A tyrosine in a loop, next to a proline and two glycines, lies at the heart of the site on this target, a DUF1330 domain-containing protein from an unclassified Streptomyces. The design facing it is a 74-residue minibinder.

Target sequence: MPRSSAYGAGRTGEDITPAYAMAHSQSADPRPDIAEYIERIPATFEPYGGRFLVHATEHEVKEGTWPGHVVVIGFPGITEARTWWDSPAYQEVAPLRSRHVEGDIILVEGVPDDYDATATAKAVREALAADRALGPPSVNGDRPASKTCACRGKPSTRRRVRCGTRRRGRRAALSAYRRCRSRRAAGAADRRFPREGAS

Starting binder: QDLEYHYNAYKKHLDIIMEKERPFNIIALRAALERAGIKGLSDEKMEELYNAFEESAKKGMSFEEFEKELEKLL

That tyrosine is the target's Y48, and the binder's second helix meets it with E21, F24, N25 and A28. The binder's first helix runs along the target from A43 to R51. All structures and effects here are computed, and none has been confirmed by experiment. Each trial makes mutations in the reference, the best binder so far.

## Trial 1: positions 24 and 36

What happens in helix 2 with F24→Y and A36→I? The result is a predicted gain, and both mutations enter the reference. Y24 lies against the same target residues as the phenylalanine: Y48, T83, D86, S87 and P88. A36 only grazes target Y7 and T12, whereas I36 rests on target Y177. The binder also shifts, ending a close approach between its D2 and the similarly charged target E80. Either mutation could be responsible.

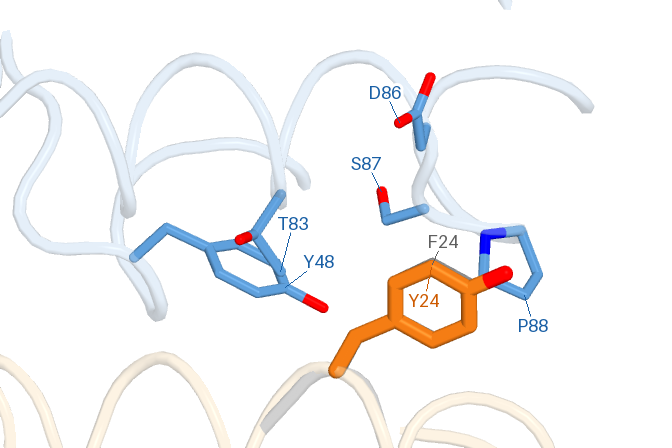
F24→Y beside target Y48, T83 and P88, with the old side chain gray, the new one orange and target residues blue. Here and below, any dashes link polar atoms that lie close in one sampled model; only those that persist from model to model count as bonds in the text.

## Trial 2: positions 13 and 28

How does the site respond to two larger side chains, H13→Y and A28→L? The predicted loss is large. In the reference, H13 touches target A43 and P47 and hydrogen-bonds to E46, while A28 sits against target Y48. The variant cannot be placed reliably on the target, so crowding is only a guess.

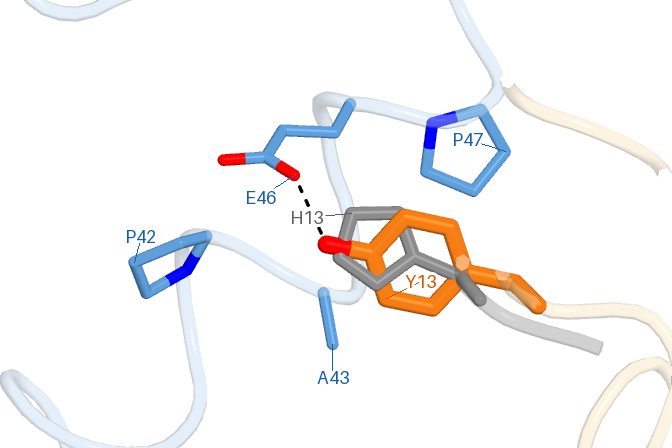
H13→Y with target P42, A43, E46 and P47.

## Trial 3: positions 13 and 71

What about H13→N in helix 1, with E71→H in helix 4? This variant scores below the reference. N13 keeps the histidine's contacts, including the hydrogen bond to target E46. H71 gives up a backbone hydrogen bond to target R171 and a salt bridge with R178, and binder R35 leaves target I16 as the pose moves. The cost could lie at either position.

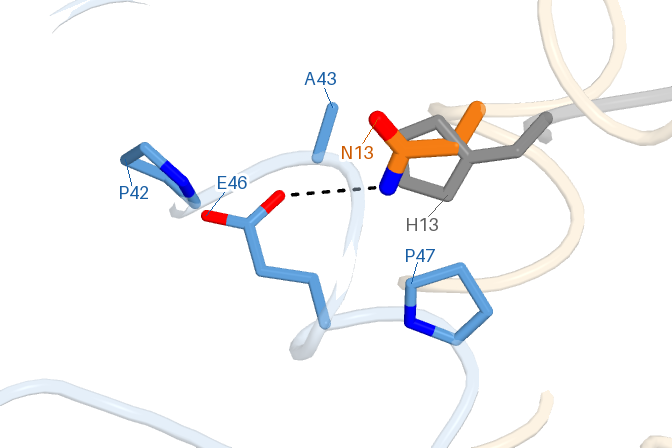
H13→N near target A43, E46 and P47.

## Trial 4: positions 21 and 24

Suppose helix 2 takes E21→D and Y24→S: what follows? The pair is predicted to destabilize the complex greatly. D21 still meets target P88 and A89 but, one carbon shorter, loses the hydrogen bond to Y48. S24 touches only target Y48, giving up T83, D86, S87 and P88. A new salt bridge from binder K20 to target E92 apparently cannot make up for the lost reach and coverage.

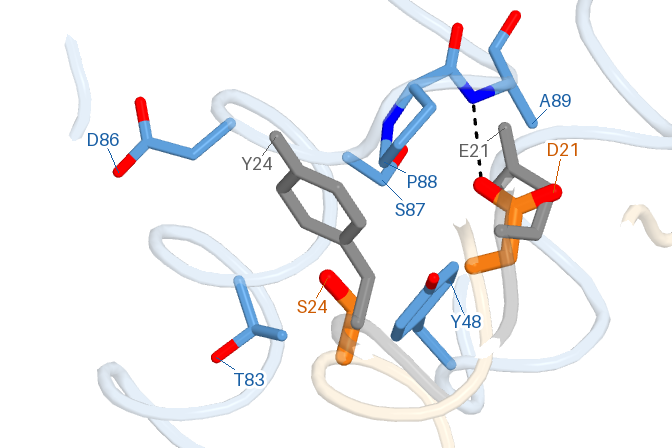
Y24→S and E21→D with target Y48, T83, P88 and A89.

## Trial 5: positions 2 and 31

What do two tyrosines, D2→Y and A31→Y, bring? They bring a large predicted loss. Y2 lies on target P76 and Y31 on target T79, just as the smaller residues do. The binder moves, perhaps to accommodate the rings, but the contacts themselves do not explain the drop.

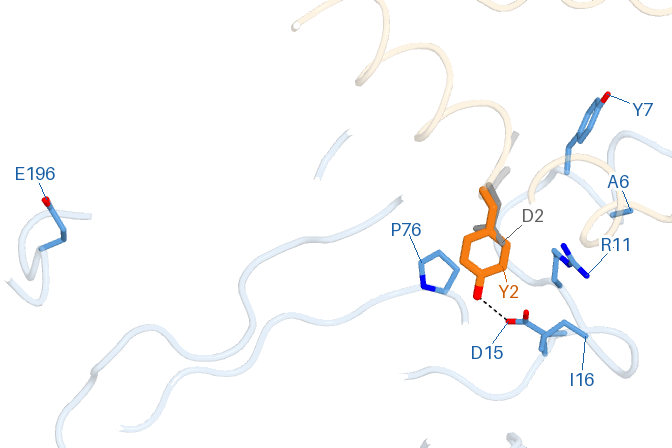
D2→Y among target Y7, D15, I16 and P76.

## Trial 6: positions 4 and 16

Does a charge reversal, E4→K, matter when paired with I16→W in a binder loop? The predicted effect is about neutral, and the reference stays. K4 lacks the glutamate's backbone hydrogen bond to target Y177, and W16 loses the isoleucine's faint touch on target A43. Neither finds a lasting partner, though binder H6 picks up target Y48 and G49. Both positions seem peripheral.

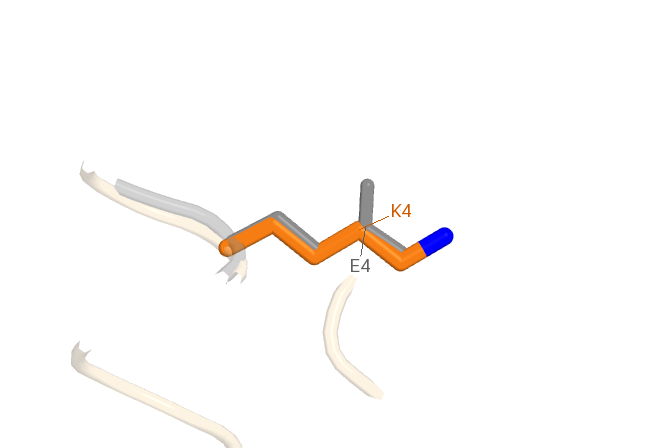
E4→K, with no target residue near enough to draw.

## Trial 7: positions 71 and 72

What if E71→Q and K72→A remove two charges from helix 4? The variant scores about level with the reference and is set aside. Q71 loses the links to target R171 and R178, and A72 loses a glancing contact with R171. These interactions look dispensable, which hints that their removal alone does not explain trial 3.

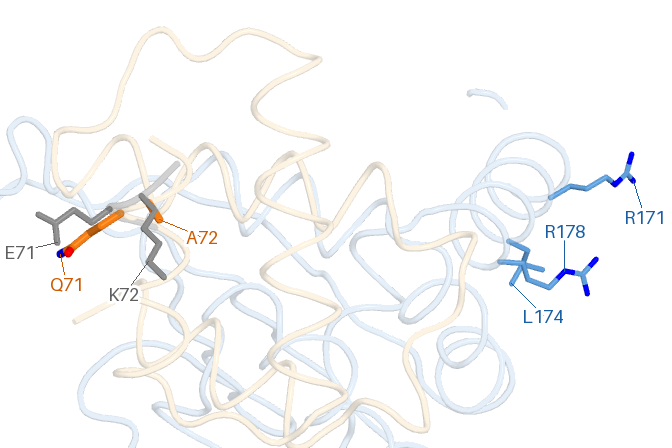
E71→Q and K72→A with target R171, L174 and R178.

## Trial 8: positions 64 and 72

Staying on helix 4, how do E64→D and K72→Y fare? The prediction is essentially unchanged, so neither is kept. D64 turns a marginal contact with target R181 into a salt bridge, while Y72, like the lysine, only brushes target R171. Binder E67 gains target L174, and binder R35 loses target I16. An extra salt bridge in a model need not mean a better design.

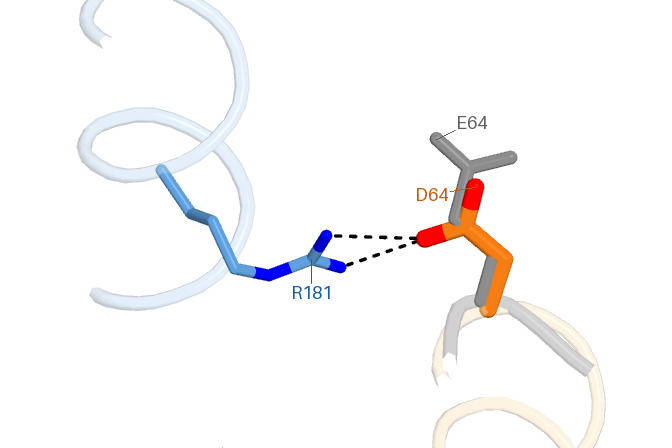
E64→D beside target R181.

## Trial 9: positions 13 and 20

What does H13→Y do in the company of K20→S? The predicted effect is positive, and this becomes the reference. Y13 retains target A43, P47 and the hydrogen bond to E46, and now also lies against that glutamate. S20 touches target P88 as the lysine does. In the adjusted pose, binder Y5, H6 and M18 gain target E46, Y48 and P88 respectively, while binder R35 leaves target I16.

The broader ring may cover this patch better, though the serine may contribute too. Since tyrosine can fit here, suspicion for trial 2 falls on A28→L.

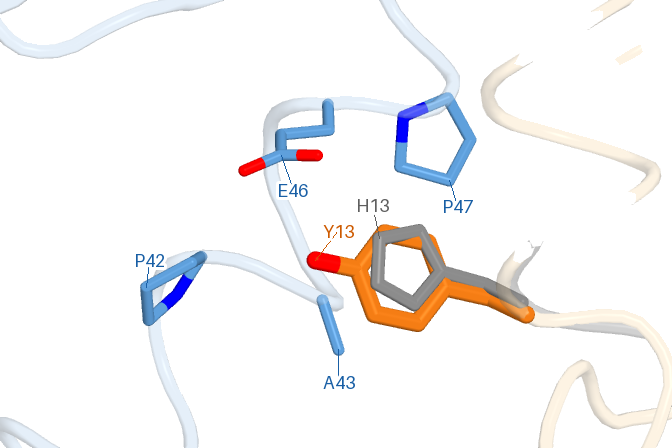
H13→Y alongside target P42, A43, E46 and P47.

## Trial 10: positions 2 and 21

What comes of trading two acids for hydrophobic residues, D2→W and E21→V? The variant scores far below the reference, with no trustworthy pose to inspect. Valine cannot supply the side-chain hydrogen bonds that E21 makes to target Y48 and the backbone of A89, and tryptophan may be too bulky where D2 meets target P76. Either could account for the loss.

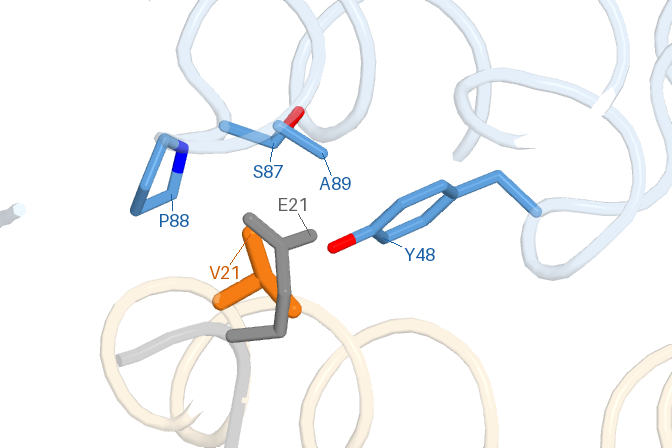
E21→V with target Y48, S87, P88 and A89.

## Trial 11: positions 20 and 28

Do S20→L and A28→I suit helix 2? Together they are expected to hurt. L20 simply keeps the contact with target P88. I28 reaches beyond target Y48 to E80 and T83, but the binder shifts: its N25 loses a hydrogen bond to target Y48, and its A31 leaves target T79. A branched side chain at 28 may wedge the helix out of place, which would also fit trial 2.

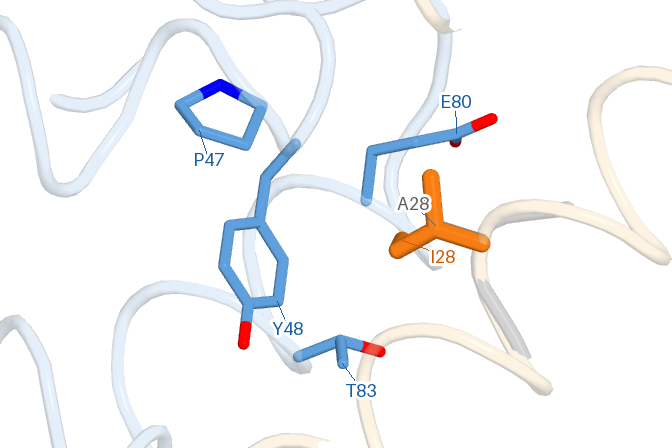
A28→I among target P47, Y48, E80 and T83.

## Trial 12: positions 2 and 35

Where do D2→N and R35→G lead? They lead to a predicted loss. N2 stays on target P76, but G35 has no side chain to replace the arginine's packing on P76 or its salt bridge with target E80. Binder A31 gains a contact with E80. The missing arginine is the likelier cause, and glycine may also loosen the helix.

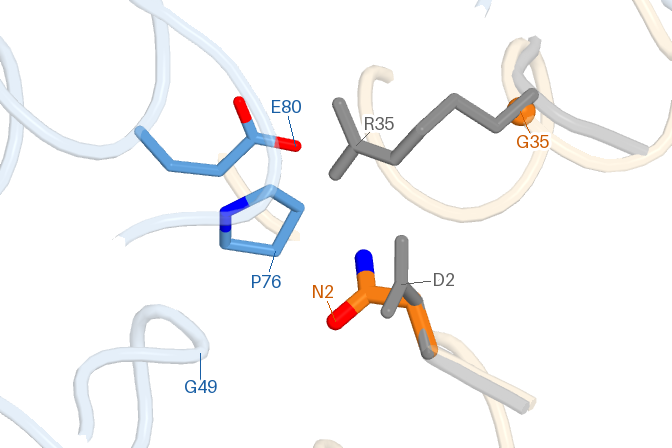
R35→G and D2→N with target G49, P76 and E80.

## Trial 13: positions 5 and 28

And if A28→I comes with Y5→S? The predicted effect is negative. Y5 spans target E46, G49 and R51 and hydrogen-bonds to the backbone of G50, and serine keeps none of this. I28 again adds target E80 and T83. As the binder resettles, its D2 moves from target P76 to Y177, its A9 leaves target E46, and its E21 loses the bond to target A89. Both mutations are plausible culprits.

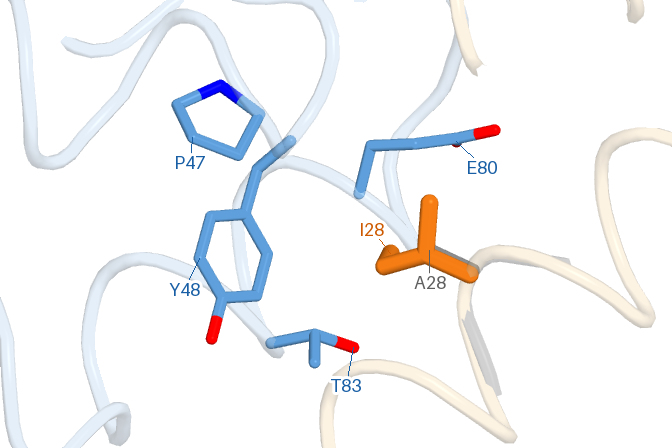
A28→I near target P47, Y48, E80 and T83.

## Trial 14: positions 6 and 25

What happens when H6→I and N25→L replace two polar side chains? The pair is predicted to stabilize the complex and joins the reference. H6's hydrogen bond to the backbone of target P47 disappears, as does N25's to target Y48. Instead, I6 and L25 each press against both P47 and Y48. Binder A9 also gains P47, while binder M18 and A31 lose target P88 and T79.

Proline and tyrosine rings offer nonpolar surface, and covering it from both helices may be worth more than hydrogen bonds that compete with water.

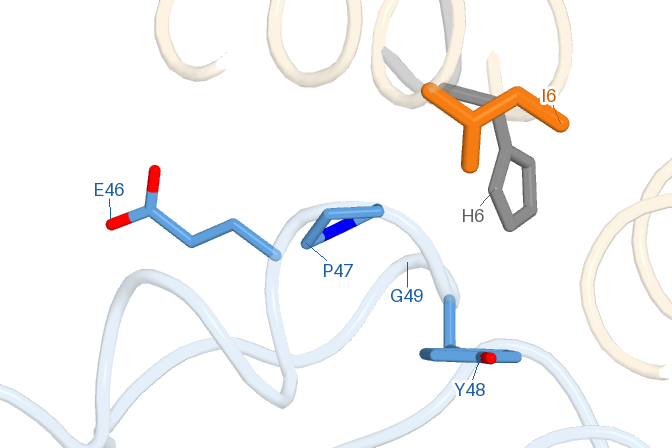
H6→I with target E46, P47, Y48 and G49.

## Trial 15: positions 1 and 27

Does trimming with Q1→A and I27→V make a difference? Hardly any is predicted, and the reference stands. Position 1 has no lasting target contact in either form. V27 still reaches target T83, so the isoleucine's extra carbon appears unnecessary.

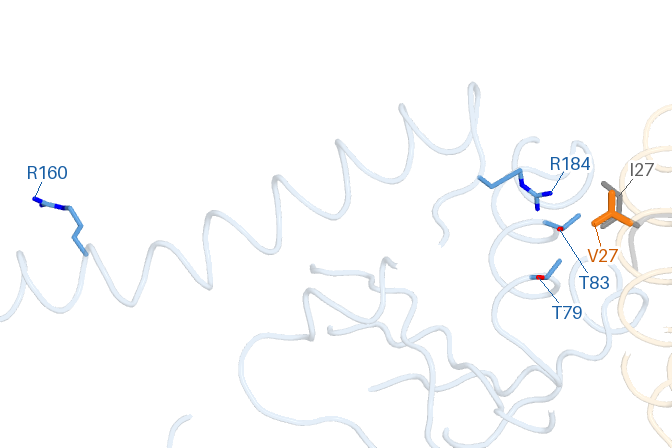
I27→V beside target T79 and T83.

## Trial 16: positions 13 and 25

How about removing one ring and adding another, Y13→T and L25→F? The combination scores below the reference. T13 holds on to target A43 and P47 but loses both the packing and the hydrogen bond with E46. F25 covers target P47 and Y48 as leucine does, and binder I6 gains target G49. The contacts point toward position 13, although the bulk of F25 may share the blame.

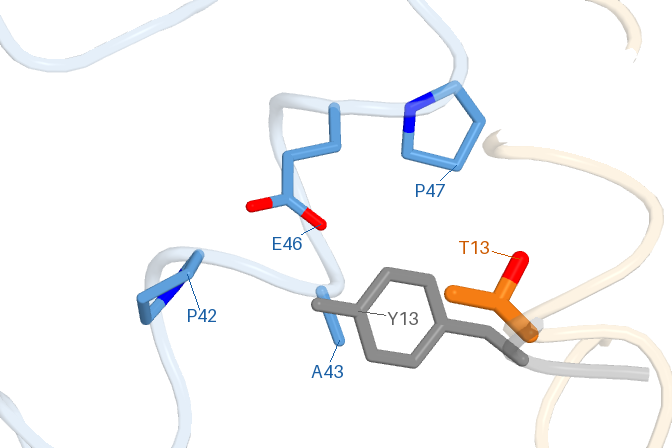
Y13→T with target P42, A43, E46 and P47.

## Trial 17: positions 5 and 35

What should we expect from Y5→E with R35→M? They are expected to hurt badly, and no dependable pose emerges. Judging from the reference, glutamate would remove a ring from the target's G49 to R51 stretch and put negative charge near its E46. Methionine could not keep the salt bridge with target E80. Both explanations remain inferences.

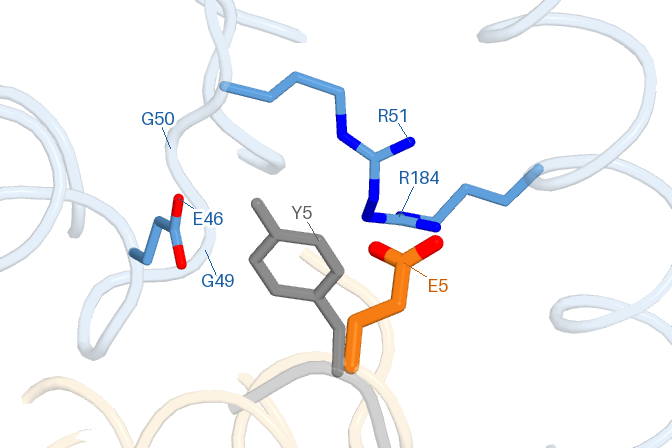
Y5→E near target E46, G49, G50 and R51.

## Trial 18: positions 30 and 39

What is the effect of replacing two basic residues through R30→D and K39→G? There is no clear predicted gain or loss, and neither is adopted. Position 30 makes no sustained target contact before or after. In the binder's loop, G39 gives up a salt bridge with target D15 and merely skims target R167, suggesting that this bridge matters little.

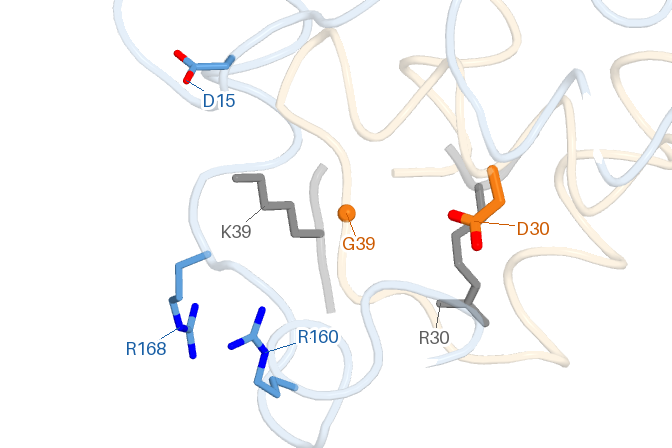
K39→G and R30→D with target D15, R160 and R168.

## What the target wants

The best design comes from trial 14 and scores far above the start, with a confidently predicted interface. It carries H6→I, H13→Y, K20→S, F24→Y, N25→L and A36→I.

Final binder: QDLEYIYNAYKKYLDIIMESERPYLIIALRAALERIGIKGLSDEKMEELYNAFEESAKKGMSFEEFEKELEKLL

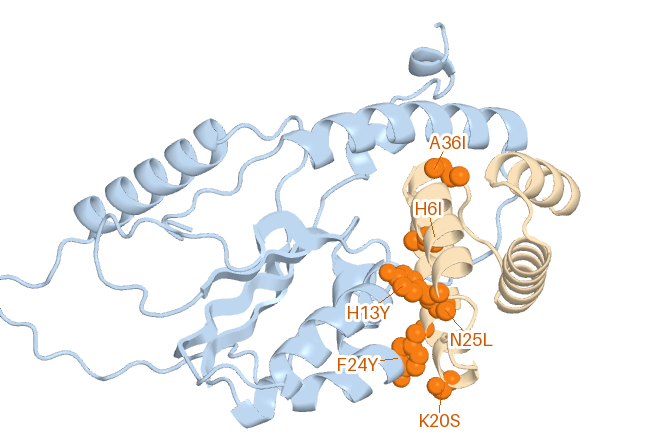
The whole final complex, with the target pale blue, the binder pale orange and side chains that differ from the start as orange spheres.

The predictions favor nonpolar cover for target P47 and Y48, supplied by binder I6 and L25, with a small alanine at 28. Around that center they favor aromatic residues on the binder: Y5 along target G49 to R51, Y13 over target A43 and E46, and Y24 between target Y48 and P88. They also favor two long charged side chains, binder E21 to hydrogen-bond with target Y48 and A89, and binder R35 to pair with target E80. Because the mutations come in pairs, each of these preferences is inferred.

The predictions disfavor shrinking the rings at binder positions 5, 13 and 24, replacing E21 or R35, and adding bulk at 28, and possibly at 2 or 31. Outlying salt bridges from helix 4 or binder K39 can come or go with little predicted effect. The favored design fits closely around the target's proline and tyrosine without crowding them.